The target is a carboxymuconolactone decarboxylase-like domain-containing protein from Pseudomonadota.

Target sequence: MGINYRTINKQAIQKIISVSQHTKSISPHLKALVELRVSQINGCAFCVNLHTTQARELGVESQLLDCLIVWHECQLFSKQDMAALSWAESVTQIASEKHIEDKLETLLTHFNETEAVDLTIIIALMNSLNRIAIGFGDKPLPRT

Starting minibinder sequence: STPAEKEAQAARDLVFLMGVVERNGKRGGLSEAEIARTQEIAEELLKELAELGDTLDGNVTLAYYLYDEAYEKAQQ

Predicted starting complex, target first:
């Protein structure tokens, strides 16, 4: 049985989630892919379920969602989306990333500085929410 | 933002949240009565969010958190 962190400190959780309302340089489509991918990397069942549902409601095609976990092996994602997904992996695993400066240079060939900052904020926020949900044993509720 | 802009945003947020509750409640097997009860609670939670100076503004993640809380309270 998990600790209900969403009720215990509702204001803090709501503020964390609301920050992404200020990252508007990143399209909702790309944001959904990145949030889902980060959740897959961290193994957050609650977050994977929620962000898969969000992506479907945004019109992200099922084939993209099915193949996201192997995005670098398939030819379904644009070069810009792939750069964002690669950056999401590097930031999520930042403690073991050996080439962060090179990865940022690659990102900046596809995104301007505003977009790179907004994207990085999205990634950092998703990681924080994944850690909280996993740490307190949050589980999917019935939805999709 | 102006008072008129805040009121318009509150109206859009309400419509958006009621839709989220209806779709997810139906997908989860809730009856029409259970959905309506969940919607009443979700509206109260949205009012609390607005009193703290926040908005939904199409934020699906936040709307789902409000739905989850409303659903849990409706079960009590």
């Amino acid at each position: 049985m998990g600790i209900n962190y969403r009720t215990i400190n509702k204001q803090a959780i709501q503020k964390i989630i609301s920050v992404s309302q200020h990252t508007k340089s990143i399209s909702p489509h790309l944001k959904a892919l990145v949030e889902l991918r980060v959740s897959q990397i961290n193994g957050c069942a609650f977050c994977v379920n929620l962000h898969t549902t969000q992506a479907r409601e945004l019109g992200v095609e099922s084939q993209l969602l099915d193949c996201l976990i192997v995005w670098h092996e398939c030819q379904l994602f644009s070069k810009q989306d792939m750069a964002a997904l690669s950056w999401a992996e590097s930031v999520t695993q930042i403690a073991s990333e050996k080439h962060i400066e090179d990865k940022l240079e690659t990102l900046l060939t596809h995104f301007n500085e505003t977009e790179a900052v907004d994207l990085t904020i999205i990634i950092a926020l998703m990681n924080s929410l994944n850690r909280i949900a996993i740490g307190f044993g949050d589980k999917p509720l019935p939805r999709t | 933002s102006t008072p008129a802009e805040k009121e318009a945003q509150a109206a859009r947020d309400l419509v958006f949240l009621m839709g989220v509750v209806e779709r997810n409640g139906k997908r989860g097997g809730l009856s029409e009565a259970e959905i309506a009860r969940t919607q009443e609670i979700a509206e109260e939670l949205l009012k609390e969010l607005a009193e703290l100076g926040d908005t939904l503004d199409g934020n699906v993640t936040l709307a789902y958190y409000l739905y989850d809380e409303a659903y849990e309270k409706a079960q009590q």

Every structure and binding effect described here is predicted by computation, not measured.

Problem: With the starting design as the template, determine whether predicted binding rises after the binder replacements R27S+E48Y.

Solution: No, it falls sharply. R27 in helix 1 forms a salt bridge with target E57, and E48 in helix 2 forms one with target K10. The variant removes both charges and cannot be placed reliably on the target. Lost charge pairing is a likely cause, though neither replacement can be blamed alone.

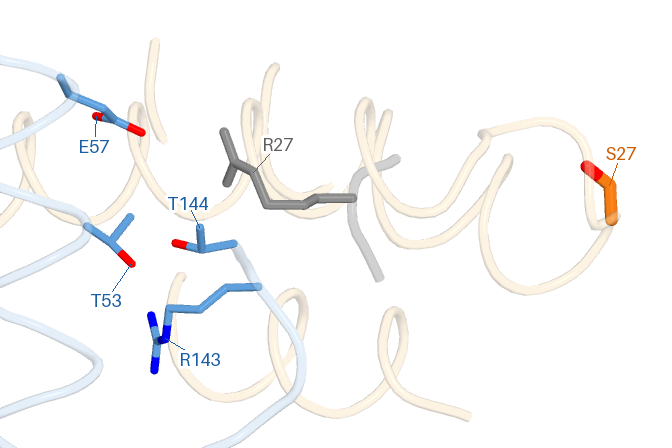
R27S is laid onto the template's pose near target T53, E57, R143 and T144, with the old side chain gray, the new one orange and target residues blue. In every panel, a dashed line is a polar contact in that particular model; the description keeps to bonds found in a majority of the models.

Problem: Assess whether R23A+L45Y damages modelled binding to the target.

Solution: It does; modelled binding suffers. R23 in helix 1 also pairs with target E57, while L45 in helix 2 only grazes target K10. No dependable pose emerges, so the missing charge, the bulkier ring or both could be responsible.

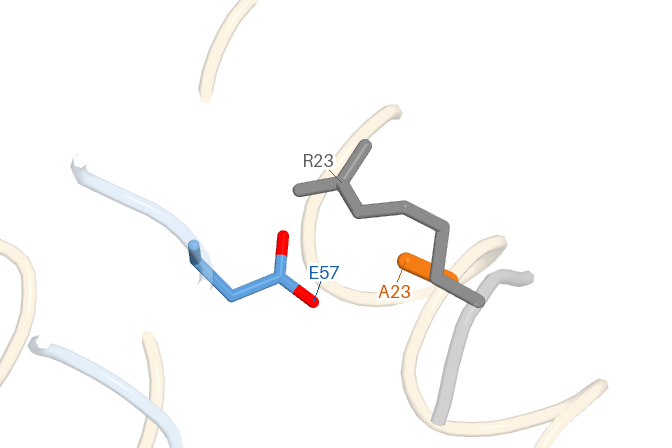
R23A is shown with target E57.

Problem: Is the R27I variant predicted to bind worse than the template?

Solution: Yes, it is predicted to be worse. Isoleucine cannot keep the salt bridge to target E57, and the binder's placement becomes uncertain. This lone replacement suggests that arginine's reach and positive charge matter here.

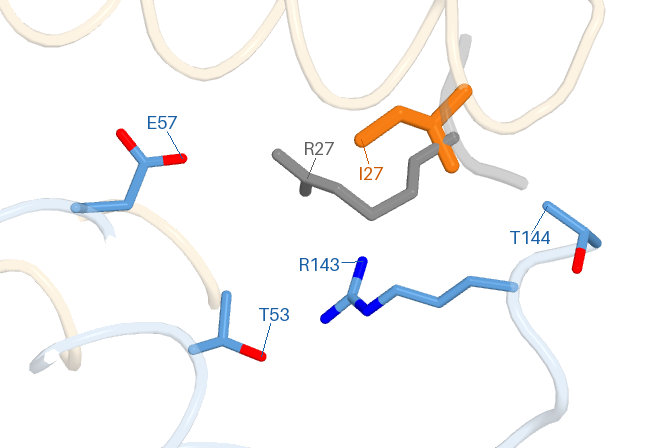
R27I is shown with target T53, E57, R143 and T144.

Problem: If Y64H+E72Y were made in helix 3, would computed binding suffer?

Solution: Yes, computed binding would suffer. Like Y64, H64 rests against target L50 and T53 and hydrogen bonds to target E57, and it also reaches target Q54. E72 has no lasting partner, and Y72 merely brushes target M1 and L141. The binder's G28 backbone gains a hydrogen bond to target T144. These contacts do not explain the decline.

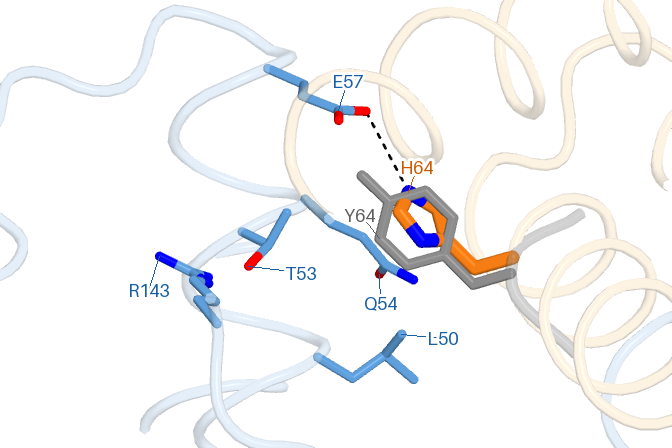
Y64H is shown with target L50, T53, Q54 and E57.

Problem: Would Y64H+Y65I help or hurt the predicted interaction?

Solution: It would hurt. Y64 lies against target L50 and T53, while its neighbour Y65 nestles among target R6, I13, I17, F46 and L50. The variant has no trustworthy pose. Isoleucine may fill that largely nonpolar site less well than a flat ring, but H64 could also contribute.

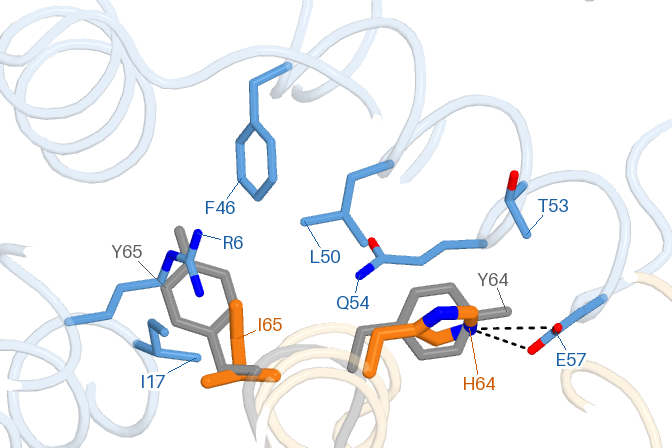
Y64H+Y65I is shown with target R6, I17, F46, L50, T53 and E57.

Problem: Sort Y65E by its predicted effect: stronger binder, weaker binder or no change.

Solution: A much weaker binder is predicted. The ring that meets target I13, I17 and F46 is gone, and no clear binding arrangement remains. Burying a carboxylate among these nonpolar groups is probably costly, even with target R6 nearby.

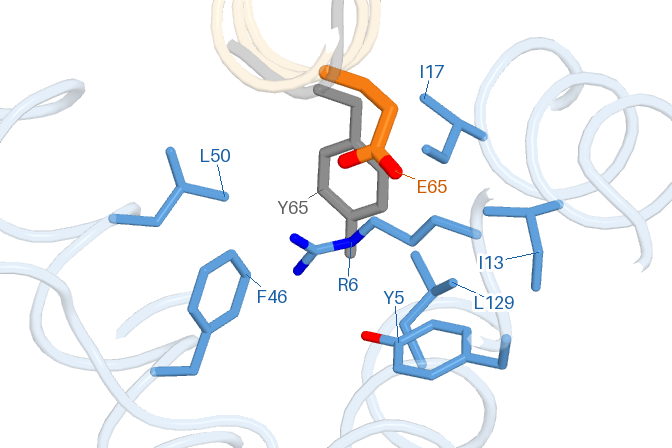
Y65E is shown with target R6, I13, I17, F46 and L50.

Problem: Determine whether modelled binding rises after N59Y.

Solution: No, it falls. N59, in the loop before helix 3, hydrogen bonds to the backbone of target I17 and leans on target Q21. The variant's contacts are uncertain, but a large ring seems ill suited to replace a small amide so close to the target's main chain.

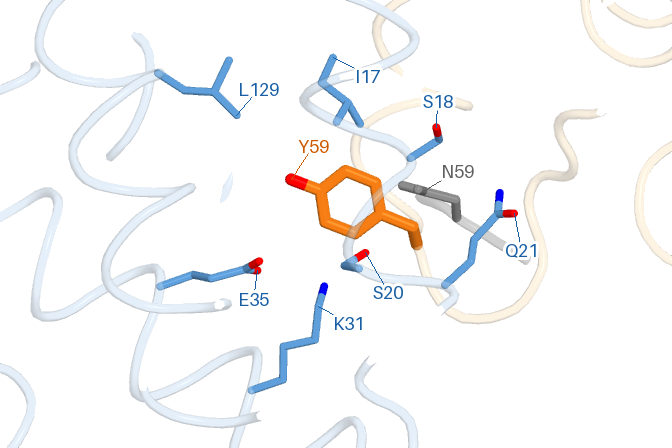
N59Y is shown with target I17, S18, S20 and Q21.

Problem: Assess whether Y65W damages predicted binding.

Solution: It does; predicted binding weakens. Tryptophan is aromatic too, yet the variant cannot be positioned with confidence. The space that Y65 occupies among target R6, I13, I17 and F46 may not suit a larger, fused ring.

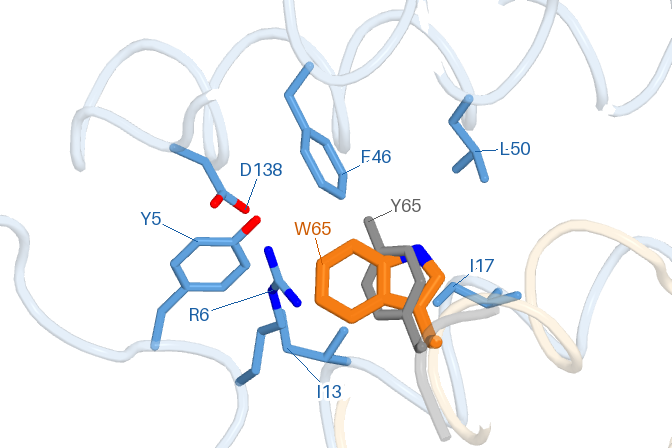
Y65W is shown with target Y5, R6, I13, I17 and F46.

Problem: Is the L56A variant expected to bind worse than the template?

Solution: Yes, weaker binding is expected. Loop residue L56 hydrogen bonds to target Q21 through its backbone, which alanine also has, so that contact does not explain the result. The variant's pose is unresolved; perhaps leucine helps shape the loop.

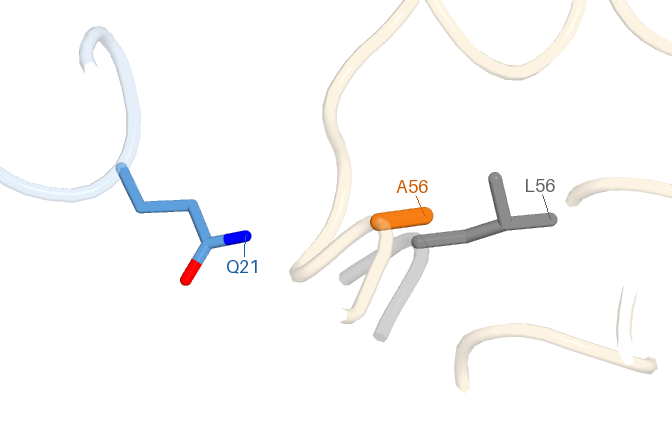
L56A is shown with target Q21.

Problem: If Y65Q+E69D were made, would modelled binding suffer?

Solution: Yes, it would suffer greatly. Glutamine puts a polar amide in place of the Y65 ring, and aspartate shortens the helix 3 side chain that pairs with target K10. No reliable complex results. Poorer packing and shorter reach are both plausible, and this variant cannot separate them.

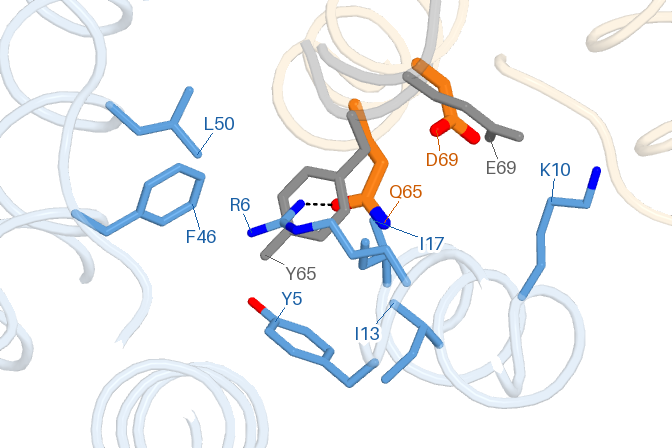
Y65Q+E69D is shown with target R6, K10, I13, I17 and F46.

Problem: Would E69A help or hurt the computed interaction?

Solution: It would hurt badly. Alanine cannot form the salt bridge from E69 to target K10, and the pose becomes doubtful. The binder's K73 also lies near that lysine, so E69 may both attract the target and offset repulsion between the positive charges.

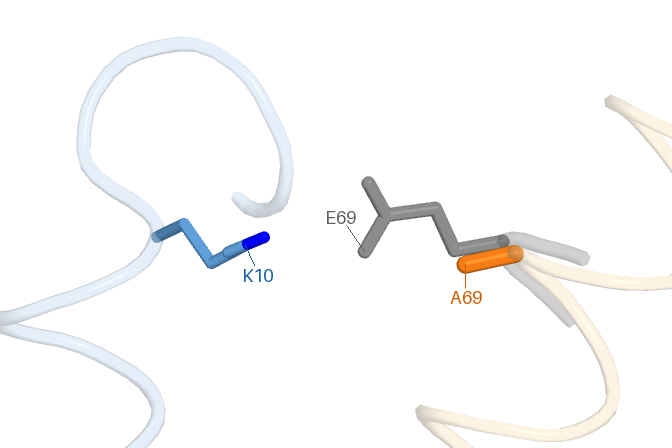
E69A is shown with target K10.

Problem: Sort L56N into a predicted category: stronger binder, weaker binder or no change.

Solution: A weaker binder is predicted. Asparagine could in principle keep the backbone hydrogen bond to target Q21, but the variant has no settled placement. With alanine also losing, leucine's nonpolar bulk may support the loop, although the target contacts do not show this.

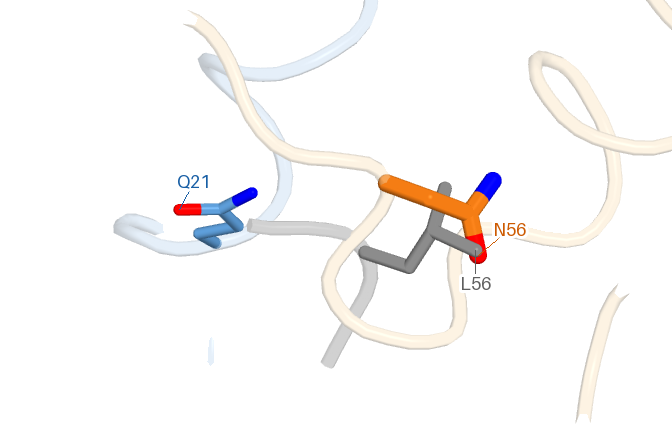
L56N is shown with target Q21.

Problem: Determine whether predicted binding rises after D68L.

Solution: Yes, it rises greatly. D68 in helix 3 forms a salt bridge with target R6, whereas L68 sits against target R6, F46 and L141. This patch apparently rewards nonpolar packing more than charge pairing, and even arginine offers a hydrocarbon stem to lean on.

Elsewhere, binder R27 gains a hydrogen bond between its backbone and that of target T144, binder N59 hydrogen bonds to target Q21, and binder Y64 reaches target F46. Binder L49, D54 and Y65 lose their packing with target Q14, K15 and L50, respectively. The D68L variant becomes the template.

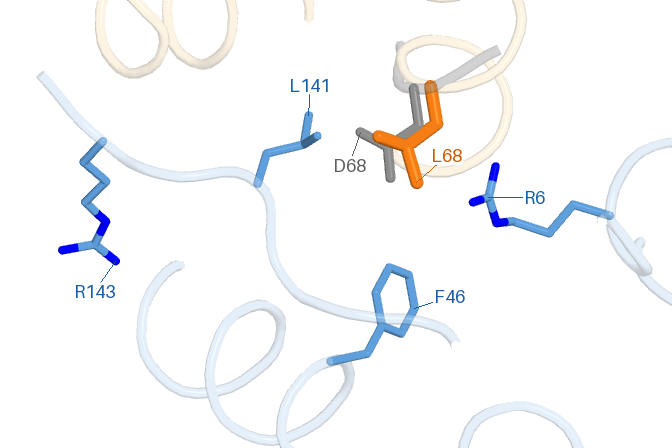
D68L is shown with target R6, F46, L141 and R143.

Problem: Assess whether D54L damages computed binding.

Solution: It doesn't; computed binding improves. In the loop after helix 2, a salt bridge to target K15 gives way to packing against target Q14 and K15, probably along their methylene groups. Binder L49 regains target Q14, binder T55 adds a hydrogen bond to target Q21, and binder Y65 meets target Y5. D54L joins D68L in the template.

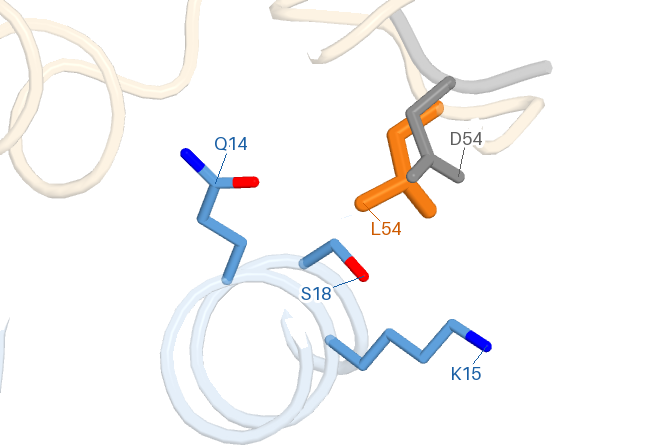
D54L is shown with target Q14, K15 and S18.

Problem: Is the L52R variant predicted to bind worse than the template?

Solution: No, it is about equivalent. L52 in helix 2 touches target Q11, while R52 lies against target K10, bringing like charges together. Binder L49 also loses contact with target Q14. The new packing may roughly balance these costs, and the template keeps L52.

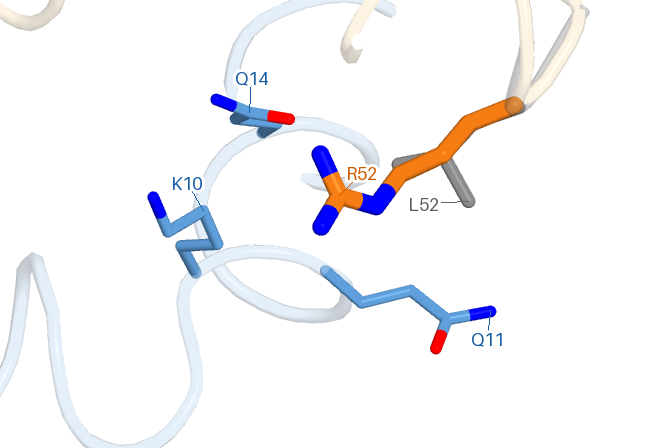
L52R is shown with target K10, Q11 and Q14.

Problem: If G28H+V60S were made, would modelled binding suffer?

Solution: No, modelled binding would improve. At the end of helix 1, G28 only skims target P142 and T144, whereas H28 has a ring to set against target L141. In helix 3, S60 contacts target Q54 as V60 does. The added histidine packing is a possible explanation, but neither replacement is tested alone. Both enter the template.

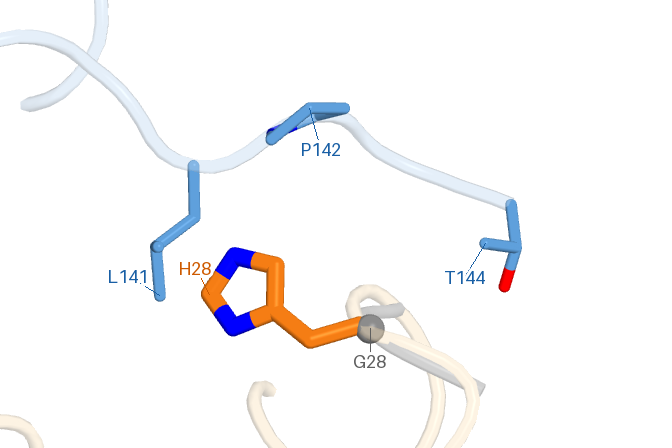
G28H is shown with target L141, P142 and T144.

Problem: Would Y65F help or hurt the predicted interaction?

Solution: Neither, really. Phenylalanine gives up a hydrogen bond to target Y5 but stays packed among target R6, I13, I17 and F46. Together with the earlier losses from glutamate and tryptophan, this suggests that the ring's size and nonpolar surface matter more than its hydroxyl. The template retains Y65.

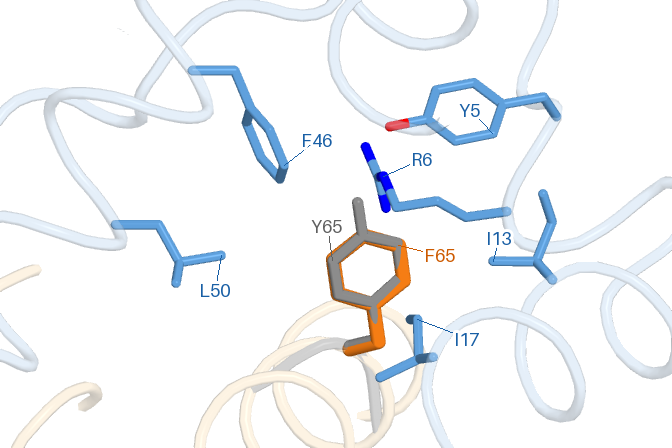
Y65F is shown with target Y5, R6, I13, I17 and F46.

Problem: Sort D57N by its computed effect: stronger binder, weaker binder or no change.

Solution: Essentially no change is computed. Loop residue D57 pairs with target K24 in the starting design, but in this template it only brushes target Q21, as does N57. Its charge therefore seems dispensable here. Binder T55 loses a hydrogen bond to target Q21 without evident cost, and D57 stays.

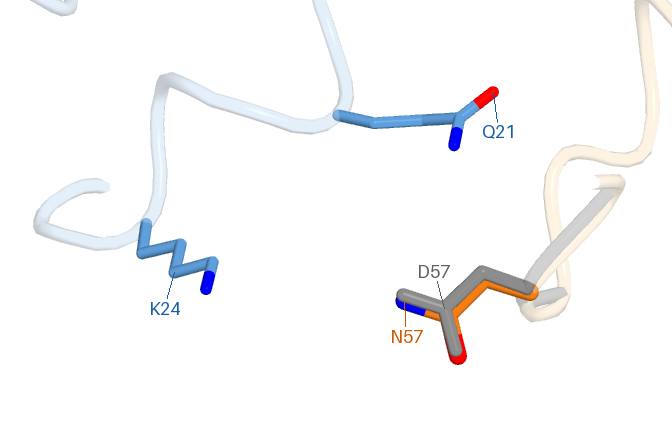
D57N is shown with target Q21 and K24.

The best design overall carries G28H+D54L+V60S+D68L. It has a confidently modelled interface and is predicted to bind far better than the start.

Final sequence: STPAEKEAQAARDLVFLMGVVERNGKRHGLSEAEIARTQEIAEELLKELAELGLTLDGNSTLAYYLYLEAYEKAQQ

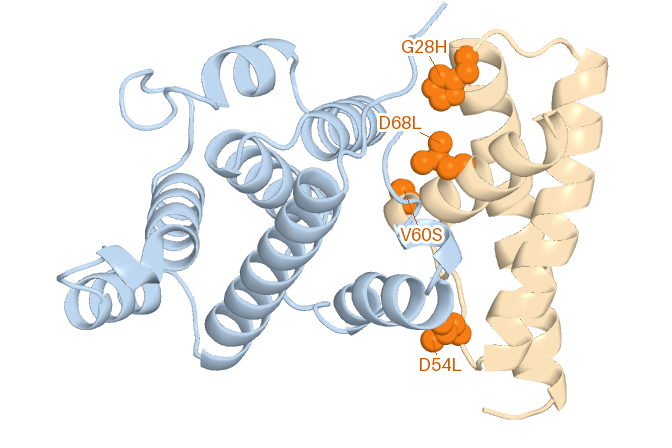
The whole final complex is shown with the target pale blue, the binder pale orange and the side chains that differ from the start as orange spheres.

For this target, the predictions favor a binder whose helix 3 lays nonpolar side chains across target I13, I17, F46, L50 and L141. Binder position 65 suits tyrosine or phenylalanine, and position 68 strongly prefers leucine to aspartate. Y64 packs alongside them, though its role is never isolated.

Around that core, the predictions favor glutamate at binder position 69, facing target K10, and arginine at 27, facing target E57. Binder R23 and E48 make similar salt bridges, but are tested only in paired replacements. In the binder's loop, leucine is preferred at 54 and 56 and asparagine at 59. H28 and S60 are favored as a pair, while positions 52 and 57 tolerate the replacements tried.

The changes to avoid, by these predictions, are an acidic or oversized side chain at 65, a bulky ring at 59, alanine or asparagine at 56, and loss of charge at 27 or 69. Each salt bridge needs its own assessment, since those at 54 and 68 are better traded for leucine packing.